Designing an antibody Fv against a bacterial HicB-like antitoxin domain protein

Target sequence: MPTIDYRYTAIFEPLEGGGYQVIVPALPEIVTAGRSLEEAREMARDAIRCALEGMAKEKVPFPKDIPKKPRTEKLRVSLKAA

Starting heavy and light chains, each numbered sequentially: VH: EVQLQESGAELMKPGASVKISCKATGYTSSYLAIEWIKQRPGHSLEWIGEIEIKKGNTYYNEKVKGKVTFTADASSNTAYMQLSSLTSEDSAVYYCARFNHSNTYWGQGTTLTVSS VL: DIELTQSPATLSVTPGDSVSLSCRASQSVGKLLHWYQQKSHESPRLLIKYASKRASGIPSRFSGSGSGTDFTLSINSVETEDFGVYFCQQVYSGLRTFGGGTKLDIK

Every structure and binding outcome here came from computation, and none was measured in an experiment.

Variant 1. Following heavy-chain Lys55→Tyr, light-chain Tyr50→Ser and light-chain Gly94→His, the complex showed impaired predicted binding. In the parent (the best design so far, here the starting one), Lys55 formed a salt bridge with target Glu38, Tyr50 lay against target Val31 and Thr32, and Gly94 made a backbone hydrogen bond to target Arg35. The variant had no reliable pose, so its contacts could not be read, and it was discarded.

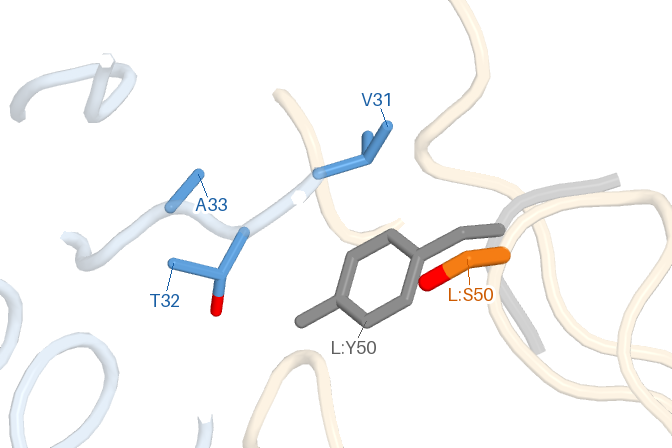
Light-chain Tyr50→Ser is overlaid on the parent's pose near target Val31, Thr32 and Ala33, with the old side chain gray, the new one orange and target residues blue. Here and below, any dashes link polar atoms that lie close in one sampled model; the text follows the consensus of the predictions, so the two can differ.

Variant 2. As far as predicted binding went, heavy-chain Asn100→Ala with Ser102→Arg was beneficial. Position 100 only grazed the target before and after. In CDR-H3, Arg102 kept the backbone hydrogen bond to target Asp46 and replaced serine's side-chain hydrogen bond with salt bridges to target Asp46 and Glu53. That long, positive side chain plausibly outweighed its closeness to target Arg49 and the loss of heavy-chain Arg98's salt bridge to target Glu42. Both edits were carried forward.

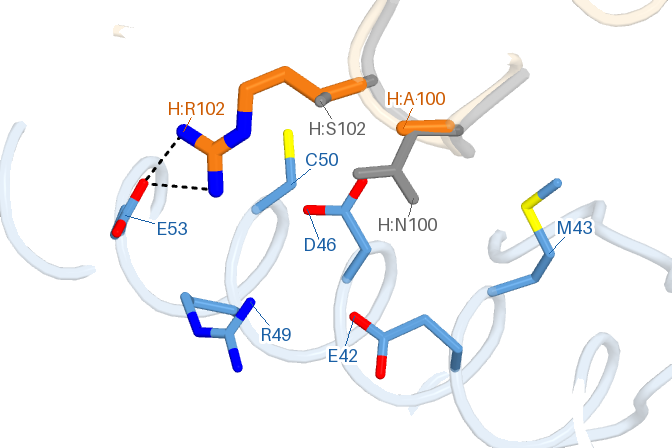
Heavy-chain Ser102→Arg and Asn100→Ala are shown with target Met43, Asp46, Arg49 and Glu53.

Variant 3. When heavy-chain Tyr31→Pro and Phe99→Ile were modeled with light-chain Leu32→Trp, the complex was greatly destabilized. Tyr31 had rested on target Glu38, Glu39 and Glu42, Phe99 had brushed target Met43, and Leu32 had packed against target Ala33. No dependable pose emerged. Proline may have distorted CDR-H1, or tryptophan may have been too large, and the parent was kept.

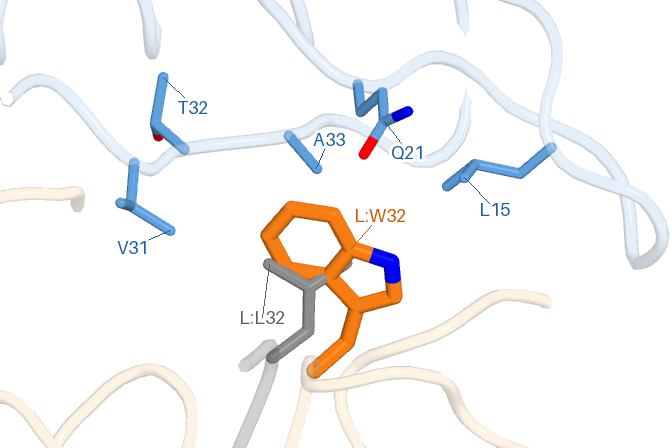
Light-chain Leu32→Trp is shown near target Val31, Thr32 and Ala33.

Variant 4. With heavy-chain Glu50→Asp and Phe99→Leu, the modeled complex seemed far more loosely bound. Glu50 had packed against target Arg35 and formed a salt bridge with it, while lying near target Glu39. Aspartate holds the same charge on a shorter arm, and Phe99 had hardly met the target. With no trustworthy pose, the contacts could not explain so large a drop, and both edits were rejected.

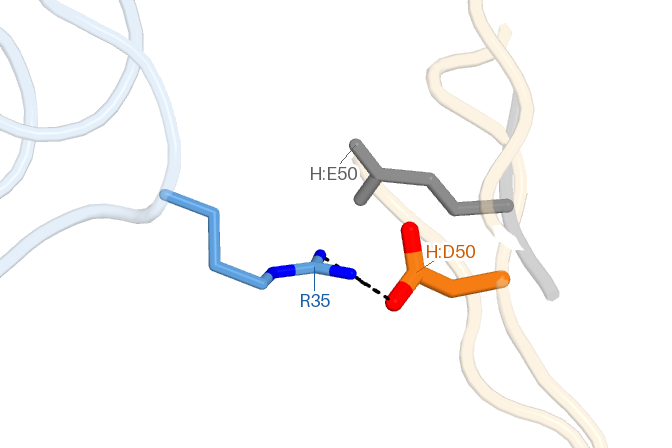
Heavy-chain Glu50→Asp is shown beside target Arg35.

Variant 5. Note on light-chain Gly30→Arg and Arg96→Phe: predicted binding went up. Gly30 in CDR-L1 had made no stable contact, whereas Arg30 formed a salt bridge with target Glu13 and a hydrogen bond with target Gln21. Phe96 gave up a salt bridge to target Glu39 but still packed against target Arg35, now without a like charge. Heavy-chain Tyr59 also settled against that arginine. The added reach and the relieved repulsion may both have helped, and this became the parent.

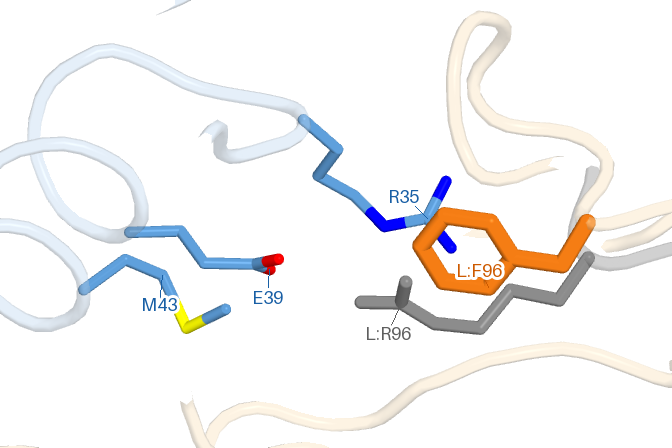
Light-chain Arg96→Phe is shown with target Arg35, Glu39 and Met43.

Variant 6. Following heavy-chain Tyr31→Arg and Lys55→Ala, the complex showed weaker predicted binding. Arg31 formed salt bridges with target Glu39 and Glu42 but lost tyrosine's packing on Glu39, and Ala55 no longer reached target Glu38. Heavy-chain Trp47, Glu50 and Tyr59 also stopped packing on target Arg35. New salt bridges did not guarantee a gain, and the parent stood.

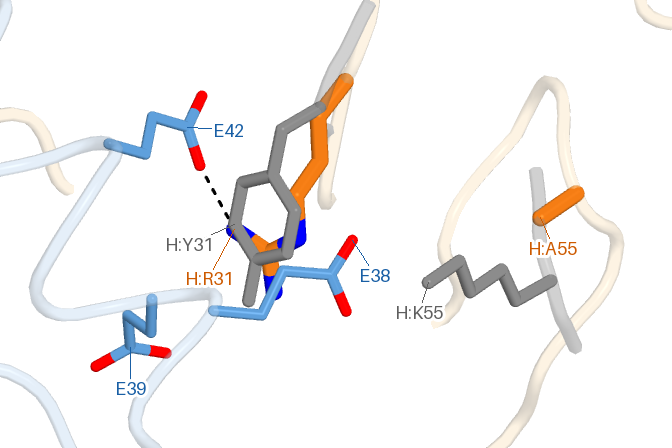
Heavy-chain Tyr31→Arg and Lys55→Ala are shown with target Glu38, Glu39 and Glu42.

Variant 7. For predicted binding, light-chain Tyr50→Glu with Gly94→Tyr was strongly detrimental. Glu50 lost the ring's packing on target Val31 and Thr32 and its hydrogen bond to Thr32. Tyr94 gained contacts along target Ala33, Gly34 and Arg35, but the pose shifted and heavy-chain Arg102 lost its salt bridge to target Asp46. A missing ring at 50, extra bulk at 94, or both may have moved the binder. Neither edit was kept.

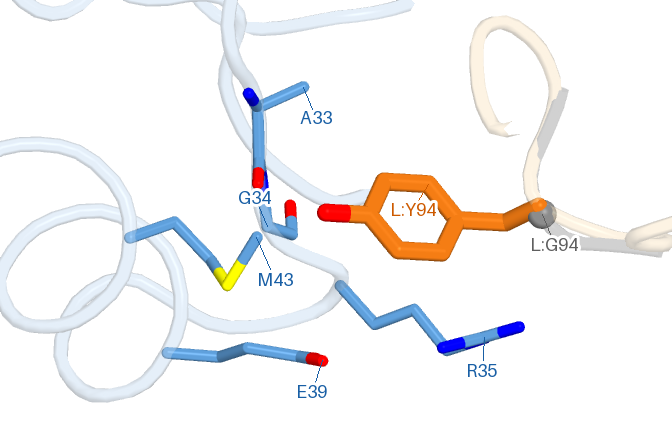
Light-chain Gly94→Tyr is shown near target Ala33, Gly34 and Arg35, with the parent overlaid on the variant's pose.

Variant 8. When heavy-chain His101→Val and light-chain Arg30→Phe were modeled, the complex was severely destabilized. His101 had nestled among target Thr32, Met43, Asp46 and Ala47, hydrogen bonding to Thr32 and, through the backbone, to Asp46. Valine offers neither a ring nor a polar side chain, and phenylalanine cannot reproduce Arg30's bonds to target Glu13 and Gln21. Either loss could have mattered, but no credible pose was found, and the variant was dropped.

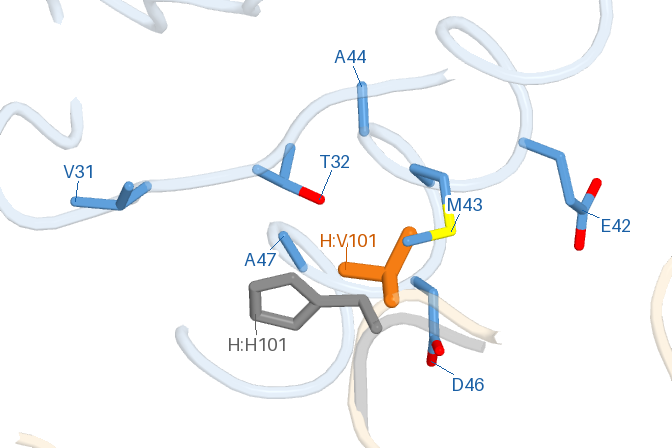
Heavy-chain His101→Val is overlaid on the parent's pose among target Thr32, Met43, Asp46 and Ala47.

Variant 9. With heavy-chain Arg102→Ile and light-chain Gly94→His, the predicted complex seemed more loosely bound. Ile102 only skimmed target Cys50, losing arginine's bonds to target Asp46 and Glu53. His94 packed on target Arg35 in place of the backbone hydrogen bond. The result fitted a preference for positive charge at 102, although the histidine may have contributed. The parent was retained.

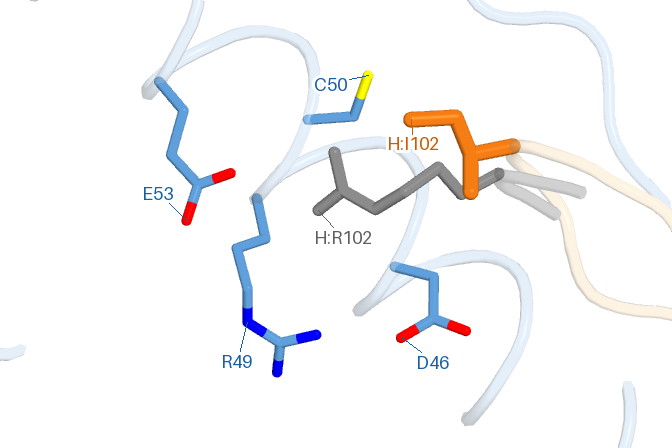
Heavy-chain Arg102→Ile is shown with target Asp46, Arg49, Cys50 and Glu53.

Variant 10. Note on heavy-chain Leu32→Ile, Lys55→Asp and Ala100→Asp: predicted binding went down sharply. Leu32 had made no lasting contact, but Lys55 had paired with target Glu38, and Ala100 had sat close to target Asp46. The new aspartates therefore probably faced like charges. That remained an inference, since the variant had no reliable pose, and it was set aside.

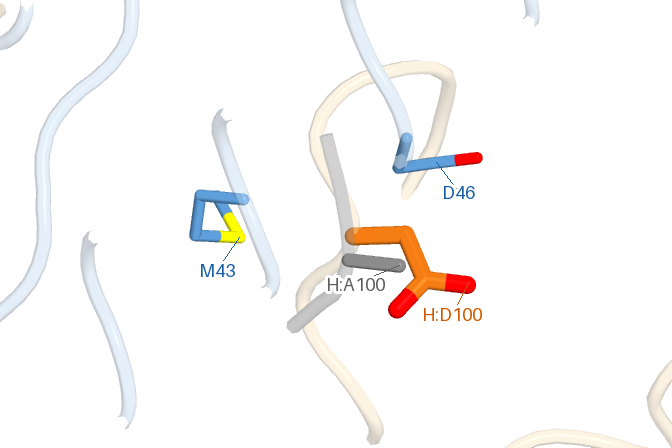
Heavy-chain Ala100→Asp is shown near target Met43 and Asp46.

Variant 11. Following heavy-chain Tyr27→Arg and Tyr31→Asp, the complex showed badly impaired predicted binding. Tyr27 had only fringed target Glu42, whereas Tyr31 had covered target Glu38, Glu39 and Glu42. Aspartate would remove that flat packing surface and put a negative charge among glutamates. No convincing pose was available to check this, and the parent stayed.

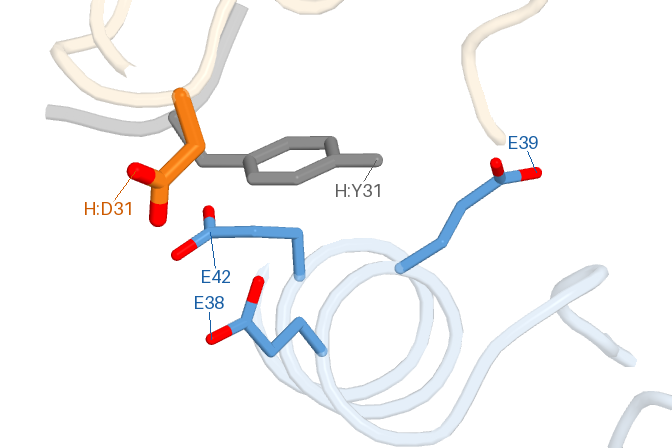
Heavy-chain Tyr31→Asp is shown with target Glu38, Glu39 and Glu42.

Variant 12. As far as modeled binding went, light-chain Arg30→Gln with Tyr92→Arg was detrimental. Gln30 lost the salt bridge to target Glu13 and the hydrogen bond to target Gln21. Arg92 made only glancing contact where tyrosine had packed on target Leu15, a hydrophobic side chain better matched by a ring. Both changes loosened contacts on this part of the target, and neither was kept.

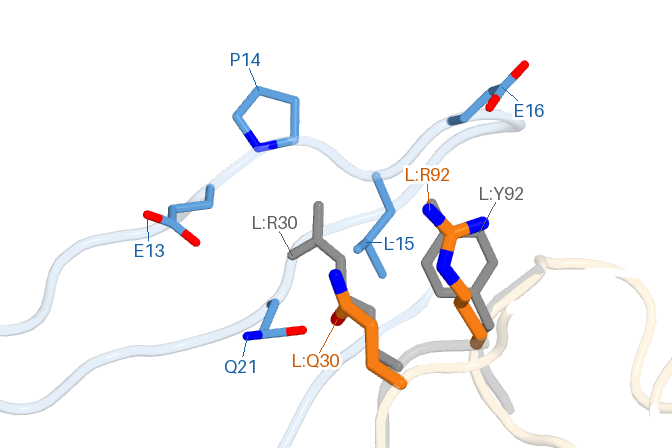
Light-chain Arg30→Gln and Tyr92→Arg are shown with target Glu13, Leu15, Glu16 and Gln21.

Variant 13. When heavy-chain Lys55→Arg and light-chain Arg30→Trp were modeled, the complex was destabilized. Arg55 preserved the salt bridge to target Glu38 and added packing. Trp30 lay against target Gln21 and Val31 but lost arginine's polar bonds. Since the edit at 55 was conservative, position 30 was the likelier cause, suggesting that bulk could not replace charge there. The parent was unchanged.

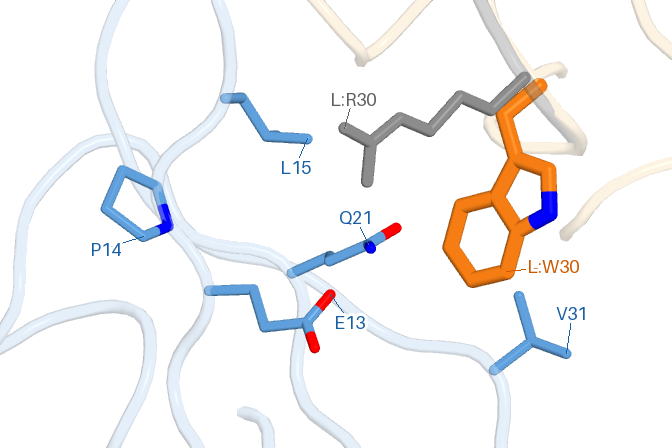
Light-chain Arg30→Trp is shown with target Glu13, Gln21 and Val31.

Variant 14. With heavy-chain Tyr31→Phe and Lys55→Ile, the modeled complex seemed about as tightly bound. Phe31 still packed on target Glu38, Glu39 and Glu42, though without the hydrogen bond to Glu39, and Ile55 lost the salt bridge to Glu38. Unless the edits offset each other, both bonds were dispensable, which pointed to the ring at 31 as the important feature. The edits were not adopted.

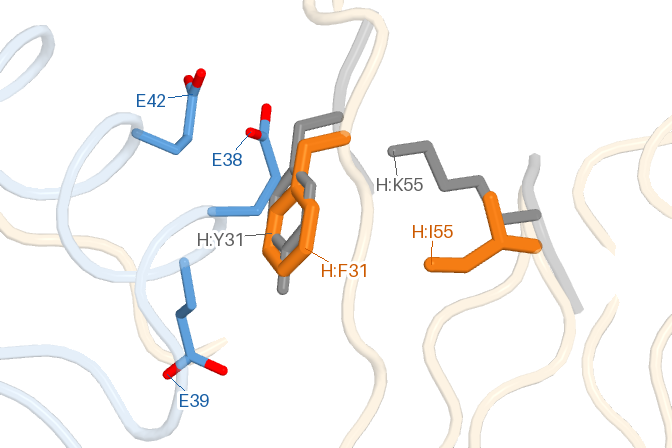
Heavy-chain Tyr31→Phe and Lys55→Ile are shown with target Glu38, Glu39 and Glu42.

Variant 15. Note on heavy-chain Ser30→Thr and Glu50→Gln with light-chain Gly94→Thr: predicted binding went up. Heavy-chain position 30 stayed clear of the target. Gln50 surrendered the salt bridge to target Arg35 but turned a like-charge approach to target Glu39 into a hydrogen bond. Thr94 traded the backbone hydrogen bond for packing on target Gly18 and Arg35. Relieved repulsion and a modest gain in bulk may each have helped, and all three edits were carried forward. Heavy-chain Trp47 and Tyr59 left target Arg35 here too, so that loss was a poor explanation for earlier setbacks.

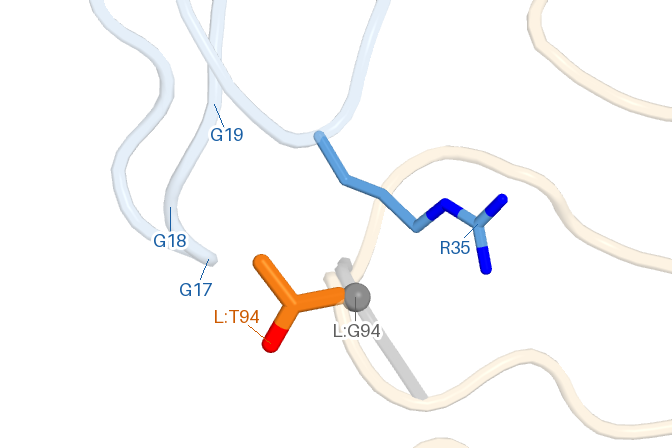
Light-chain Gly94→Thr is shown with target Gly17, Gly18, Gly19 and Arg35.

Variant 16. Following heavy-chain Ala100→Tyr and light-chain Ala55→Ile, the complex showed impaired predicted binding. Tyr100 merely brushed target Glu42, Met43 and Asp46, adding little to alanine's reach, and light-chain position 55 had no consistent contact in either form. The contacts did not explain the decline, and the parent was kept.

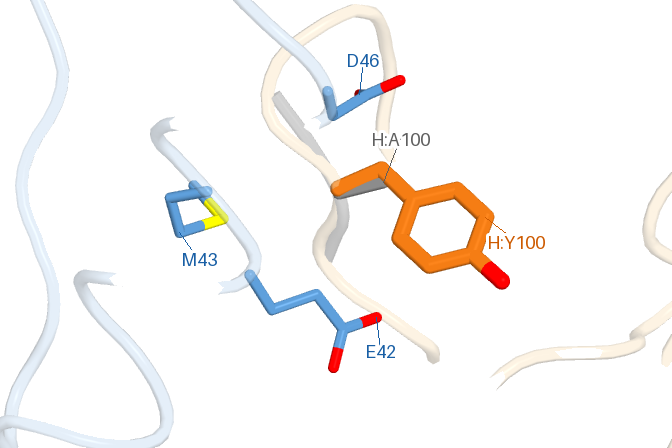
Heavy-chain Ala100→Tyr is shown near target Glu42, Met43 and Asp46.

Variant 17. For predicted binding, heavy-chain Ala100→Gly with light-chain Tyr50→Phe and Tyr92→His was detrimental. Phe50 kept its packing on target Val31 and Thr32 but lost the hydrogen bond to Thr32, while His92 still packed on target Leu15. Next to Gly100, heavy-chain His101 and Arg102 lost their backbone hydrogen bonds to target Asp46. A more flexible CDR-H3 or the missing hydroxyl could have been responsible, and the edits were rejected.

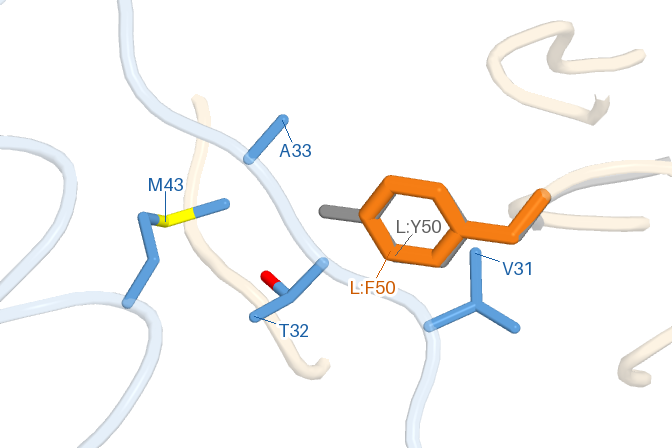
Light-chain Tyr50→Phe is shown with target Val31, Thr32, Ala33 and Met43.

Variant 18. When heavy-chain Glu52→Phe and Ala100→Tyr were modeled, the complex was destabilized. Phe52 removed a like charge near target Glu38 but made no firm contact, and Tyr100 again only grazed the target. Heavy-chain Tyr31 lost its packing on target Glu39, and heavy-chain Gln50 lost its hydrogen bond to it. Tyr100 had now appeared in two weaker variants, though never alone. The parent stood.

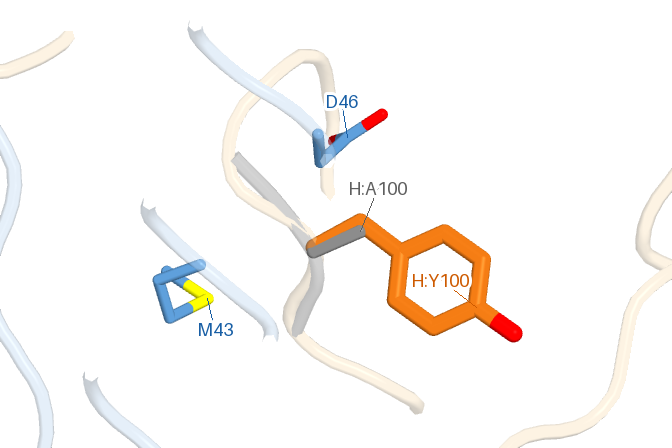
Heavy-chain Ala100→Tyr is shown near target Met43 and Asp46.

The best design overall was variant 15, which had a confidently modeled interface and was predicted to bind far better than the start. It carried heavy-chain Ser30→Thr, Glu50→Gln, Asn100→Ala and Ser102→Arg, and light-chain Gly30→Arg, Gly94→Thr and Arg96→Phe.

Its sequences: VH: EVQLQESGAELMKPGASVKISCKATGYTSTYLAIEWIKQRPGHSLEWIGQIEIKKGNTYYNEKVKGKVTFTADASSNTAYMQLSSLTSEDSAVYYCARFAHRNTYWGQGTTLTVSS VL: DIELTQSPATLSVTPGDSVSLSCRASQSVRKLLHWYQQKSHESPRLLIKYASKRASGIPSRFSGSGSGTDFTLSINSVETEDFGVYFCQQVYSTLFTFGGGTKLDIK

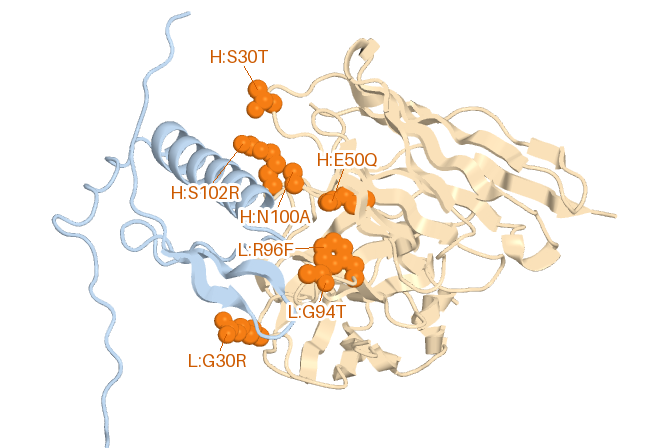
The whole final complex is shown with the target pale blue, the binder pale orange and the side chains that differ from the start as orange spheres.

Because edits always came in groups, the preferences at single positions remained inferences. The predictions favored arginine at heavy-chain 102, facing target Asp46 and Glu53, and at light-chain 30, facing target Glu13 and Gln21. They favored keeping heavy-chain His101 among target Thr32, Met43, Asp46 and Ala47, with a small alanine before it. Rings suited heavy-chain 31 over the target's helical glutamates, light-chain 50 over target Val31 and Thr32 (preferably tyrosine), and light-chain 92 on target Leu15.

Where target Arg35 and Glu39 presented opposite charges close together, the predictions favored neutral partners: glutamine at heavy-chain 50, phenylalanine at light-chain 96 and a compact threonine at light-chain 94. They disfavored variants that put aspartate near the target's acidic helix, placed large rings at light-chain 94 or heavy-chain 100, or replaced either favored arginine with an uncharged side chain.